# Editing a nanobody against a pseudaminic acid biosynthesis-associated methylase

The target is a bacterial methylase, or possibly one domain of it: MIEFGANRGMNLQALQLLMPSTKQNAIEINDTAVAELQKIIPLEHIFHQSILAWSSPQQWDLTLIKGVLIHINPDELANVYQKLVGSCKKYLLLVEYYNPSPMMVSYRGHSERLYKRDFAGEIMASYPQMKLINYGFMYKGDKNFPQDDLTYFLLEKNPSTQ

The starting nanobody is: QVQLVESGGGLVQAGDSLTLSCAASGRTRGVLSYGWFRQHPGKEREFVASIFVISDSTYYADSVKGRFTISRDDVKNMVYLQMNSLKPEDTAVYYCAAARRLIPLRSPEEADYWGQGTQVTVSS

The site spans a helix end and loop around the target's Leu18 and Met19, plus strands carrying Leu62, Tyr91, Leu93, Ile133, Asn134, Tyr152 and Leu154. All three nanobody CDR loops reach this largely hydrophobic surface. Numbering runs sequentially along each chain, without an antibody scheme.

Every structure here is computer-generated, and every binding effect is predicted from those models rather than measured.

## 1. What do R29Y, L32I and P104T do together?

Prediction: The candidate binds more weakly than the starting design, which remains the working design.

Originally, CDR1's Arg29 and Leu32 rest on the target's Ile133 and Leu154, and CDR3's Pro104 on Leu18. The edits add an aromatic ring, shift a branch point and free the backbone. The candidate has no reliable placement, so the cause is unclear.

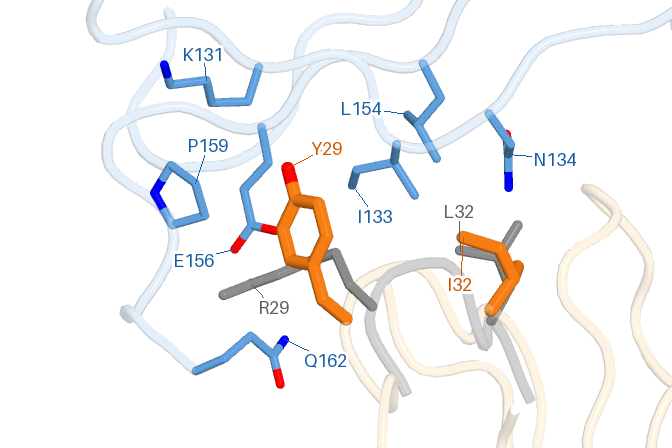
R29Y and L32I near the target's Ile133, Asn134 and Leu154, with old side chains gray, new ones orange and target residues blue. Throughout, dashed lines are the polar contacts of just the one model drawn; the text goes by what most predictions agree on, which may be fewer bonds.

## 2. How does the design take G30E, V53L and I54V?

Prediction: It ranks far lower.

CDR1's Gly30 grazes the target's Ile133 and Asn134, CDR2's Val53 grazes Tyr91, and Ile54 nestles against Leu62, Tyr91 and Leu154. No convincing complex emerges after editing. Shortening Ile54 might loosen its packing, but either enlarged residue could also interfere.

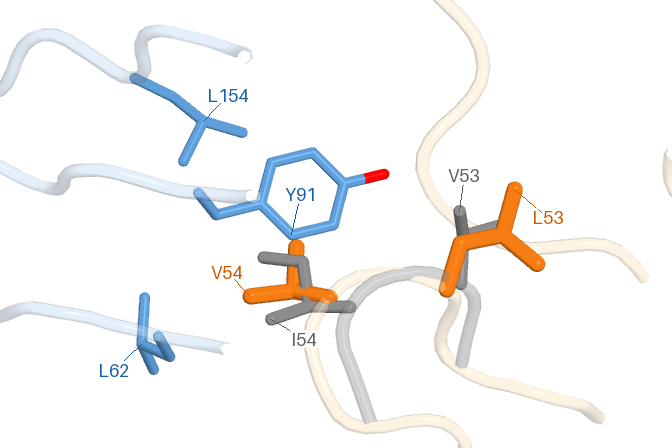
I54V and V53L beside the target's Leu62, Tyr91 and Leu154.

## 3. What happens with R29L alone?

Prediction: The candidate binds more tightly and becomes the working design.

Leucine lies against the target's Ile133, as arginine did. A compact hydrocarbon may suit that neighbor better than arginine's broad tip, though the unchanged contact does not explain the gain.

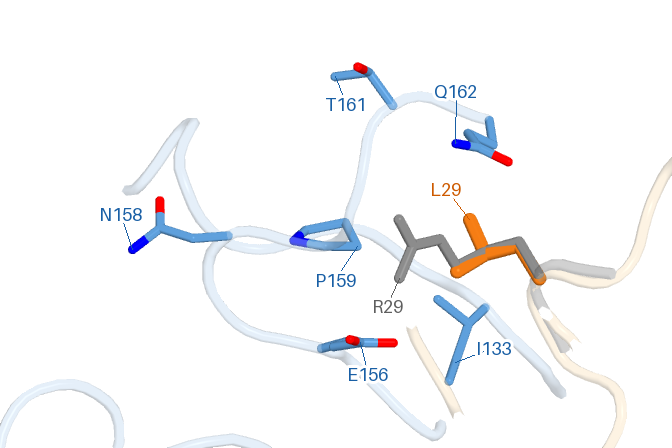
R29L near the target's Ile133, Glu156 and Pro159.

## 4. Where do G30S, S55F and P104R lead?

Prediction: They bring a large loss, and the working design stays.

In that design, Gly30's backbone hydrogen-bonds to the target's Asn134, CDR2's Ser55 sits against Met19, and Pro104 meets Leu18. All three replacements are bigger, and arginine brings charge to a hydrophobic contact. Crowding is plausible, but the model cannot place the candidate with confidence.

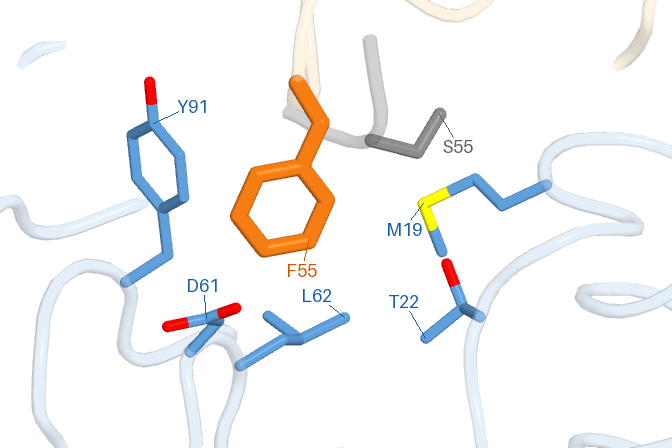
S55F among the target's Met19, Thr22, Leu62 and Tyr91.

## 5. What is the effect of I103M?

Prediction: Binding is about the same, and the edit is not kept.

CDR3's Ile103 has no consistent target contact, and the more flexible methionine only brushes the target's Leu18. This position seems peripheral.

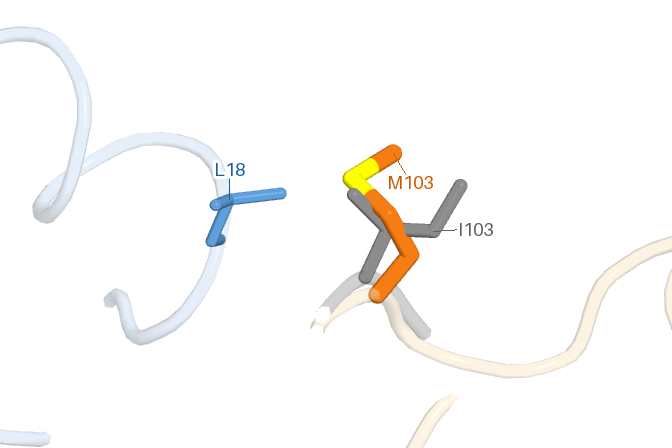
I103M beside the target's Leu18.

## 6. How do I54Y and L102H fare?

Prediction: Binding is much weaker, so both are dropped.

Ile54 packs against the target's Tyr91 and Leu154, and CDR3's Leu102 against Leu93 and Tyr152. Rigid rings with polar groups may fit these hydrophobic spots poorly. The candidate's position is too uncertain to tell which matters more.

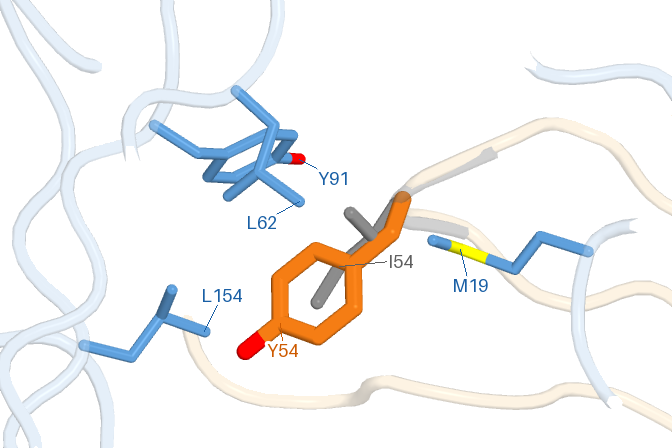
I54Y, overlaid on the earlier design's pose, near the target's Met19, Leu62, Tyr91 and Leu154.

## 7. What about S55Y with L102M?

Prediction: This pair ranks far below the working design.

Tyrosine adds bulk where Ser55 meets the target's Met19. Methionine keeps the binder's position 102 hydrophobic but loses the branched shape that rests on Leu93 and Tyr152. Either could be responsible, and no dependable complex shows the new contacts.

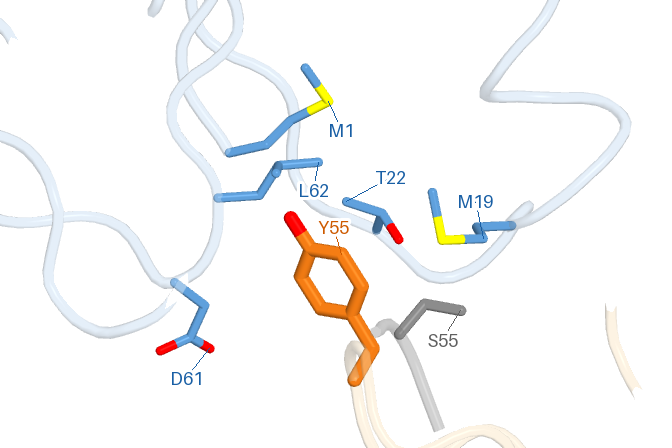
S55Y near the target's Met19, Thr22 and Leu62.

## 8. What follows from S55R and P104I?

Prediction: A large loss follows, leaving the working design unchanged.

Isoleucine could in principle take over Pro104's hydrophobic contact with the target's Leu18, while arginine puts a long, charged chain beside Met19. The binding arrangement is unresolved, but a third bulky replacement for Ser55 suggests limited room there.

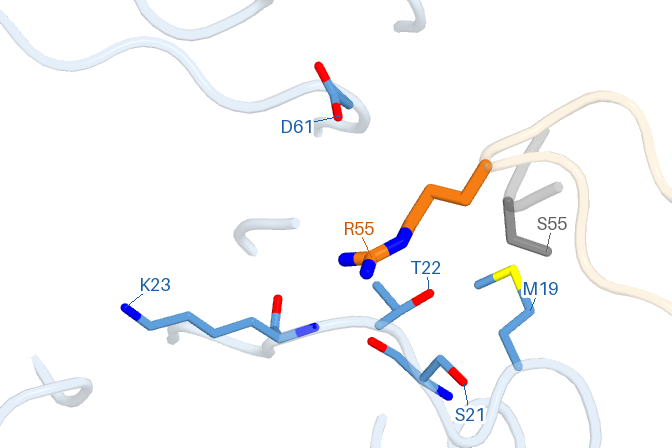
S55R, overlaid on the earlier design's pose, near the target's Met19, Ser21 and Lys23.

## 9. How does the interface respond to L32V and L102P?

Prediction: The candidate binds far more weakly and is set aside.

Leu32 reaches the target's Asn134 and Leu154, while Leu102 reaches Leu93 and Tyr152. Both replacements are shorter, and proline also constrains CDR3. Lost reach is a reasonable guess, with no trustworthy placement to check it against.

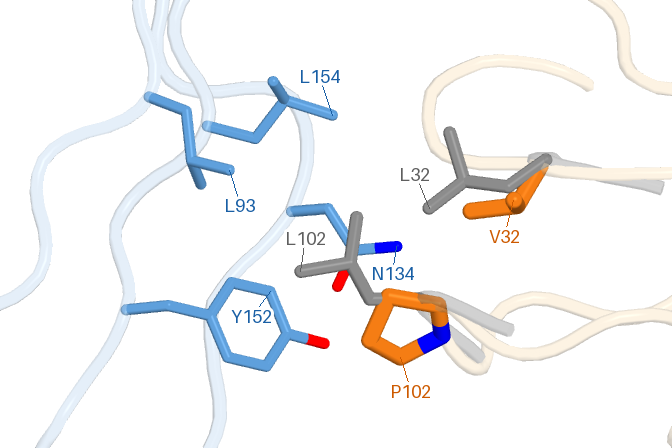
L102P and L32V, overlaid on the earlier design's pose, with the target's Leu93, Asn134, Tyr152 and Leu154.

## 10. What does pairing S55R with Y59G do?

Prediction: The ranking falls sharply, and neither edit carries forward.

CDR2's Tyr59 hydrogen-bonds to the backbone of the target's Leu18, and glycine removes that side chain entirely. Arginine again replaces the small serine beside Met19. The model finds no clear fit, and the two effects cannot be separated.

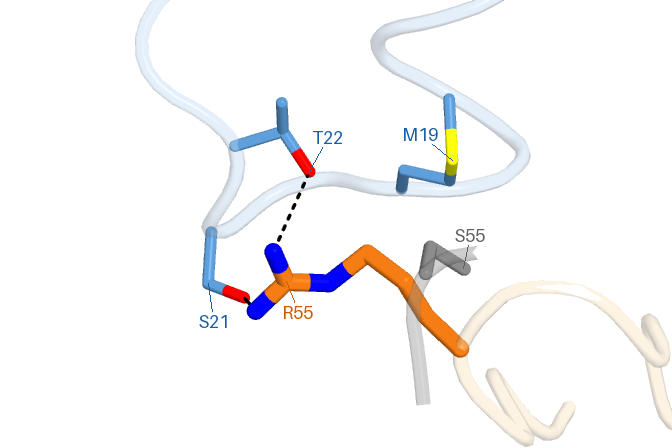
S55R beside the target's Met19, Ser21 and Thr22.

## 11. How do Y59L and L102E compare?

Prediction: They bind much more weakly than the working design.

Leucine lacks the hydroxyl that Tyr59 can offer the target's Leu18 backbone. Glutamate puts a charge where Leu102 meets Leu93 and Tyr152, and burying an unpaired charge is usually costly. Both explanations are inferences, since the candidate's orientation remains uncertain.

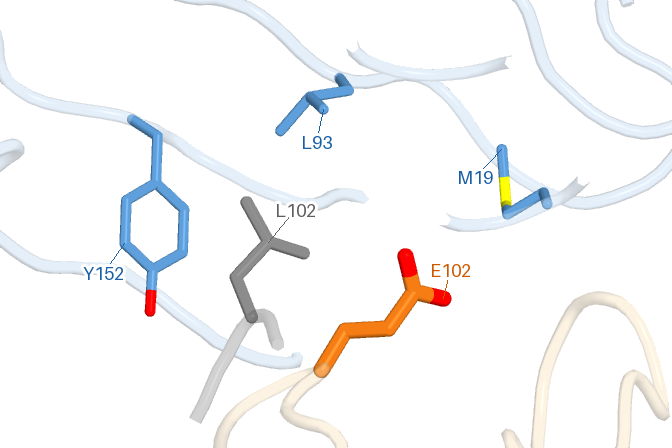
L102E, overlaid on the earlier design's pose, near the target's Met19, Leu93 and Tyr152.

## 12. What comes of S57D and P104T?

Prediction: The result is a gain, and both edits enter the working design.

CDR2's Ser57 only skims the target's Leu18, Met19 and Pro20. Aspartate settles against Met19, Pro20 and Ser21, hydrogen-bonding to Ser21's backbone and side chain. Carboxylates are good acceptors for such loop donors.

Thr104 keeps proline's contact with Leu18. Elsewhere, the binder's Ile54 picks up Met19, while Leu102 loses Leu93. The new hydrogen bonds are a likely reason for the gain, but neither edit is tested alone.

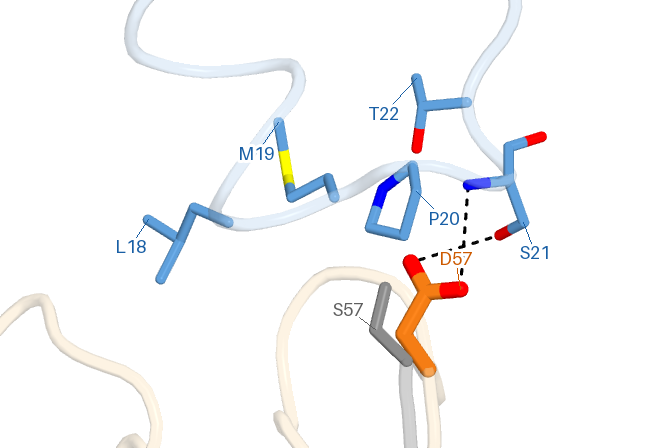
S57D along the target's Leu18, Met19, Pro20 and Ser21.

## 13. What does L29K change?

Prediction: The ranking holds about level, so Leu29 stays.

Lysine preserves leucine's packing on the target's Ile133 and adds a salt bridge to Glu156. The cost of stripping water from the charges may cancel the attraction.

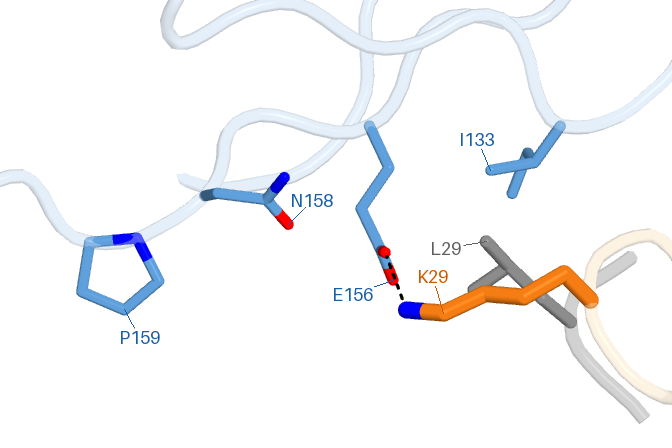
L29K with the target's Ile133 and Glu156.

## 14. What about L29K together with G30P and A99L?

Prediction: This candidate binds more tightly and becomes the working design.

Lys29 again meets the target's Ile133 and Glu156. Pro30 retains glycine's backbone hydrogen bond to Asn134 and may stiffen CDR1 in a useful shape. CDR3's position 99 has no lasting target contact as alanine or leucine. Since L29K alone is neutral, the gain seems to need at least one of the other edits, though the contacts do not reveal which.

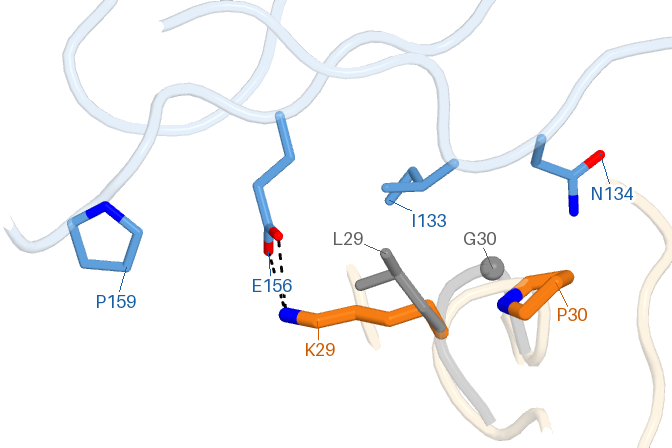
L29K and G30P near the target's Ile133, Asn134 and Glu156.

## 15. How do I54V, S55Y and D57Y play out?

Prediction: The loss is large, and the working design stands.

Valine shortens Ile54, which touches the target's Met19, Tyr91 and Leu154. Tyrosines replace Ser55, beside Met19, and Asp57, whose carboxylate pairs with Ser21. No credible placement results. Looser packing, crowding and lost hydrogen bonds could all contribute.

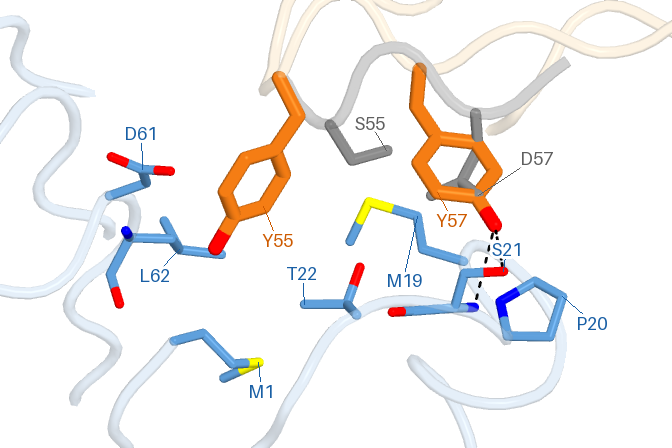
D57Y and S55Y near the target's Met19, Pro20, Ser21 and Thr22.

## The final design

The best design is candidate 14: QVQLVESGGGLVQAGDSLTLSCAASGRTKPVLSYGWFRQHPGKEREFVASIFVISDDTYYADSVKGRFTISRDDVKNMVYLQMNSLKPEDTAVYYCAALRRLITLRSPEEADYWGQGTQVTVSS

It carries R29K, G30P, S57D, A99L and P104T, and is predicted to bind far more tightly than the start. Confidence in its modelled interface is moderate.

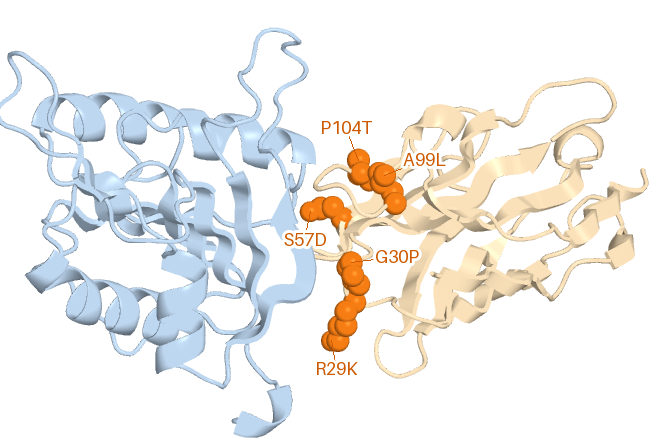
The final complex, with the target pale blue, the binder pale orange and side chains that differ from the start as orange spheres.

## What this target wants from a binder

The predictions favor a hydrophobic center. The binder's Leu32 and Ile54 share the target's Leu154, Ile54 also covers Met19 and Tyr91, Phe52 meets Leu18 and Met19, and Leu102 meets Tyr152. Proline or threonine at 104 can rest on Leu18.

Around that center, they favor hydrogen bonds: Asp57 to the target's Ser21, Tyr59 to Leu18's backbone, and the backbones of Pro30 and Arg100 to Asn134. Leucine or lysine at 29 suits Ile133.

They argue against enlarging Ser55, removing Tyr59, or reshaping Leu32, Ile54 and Leu102. Those edits appear only in combinations, so each warning is provisional.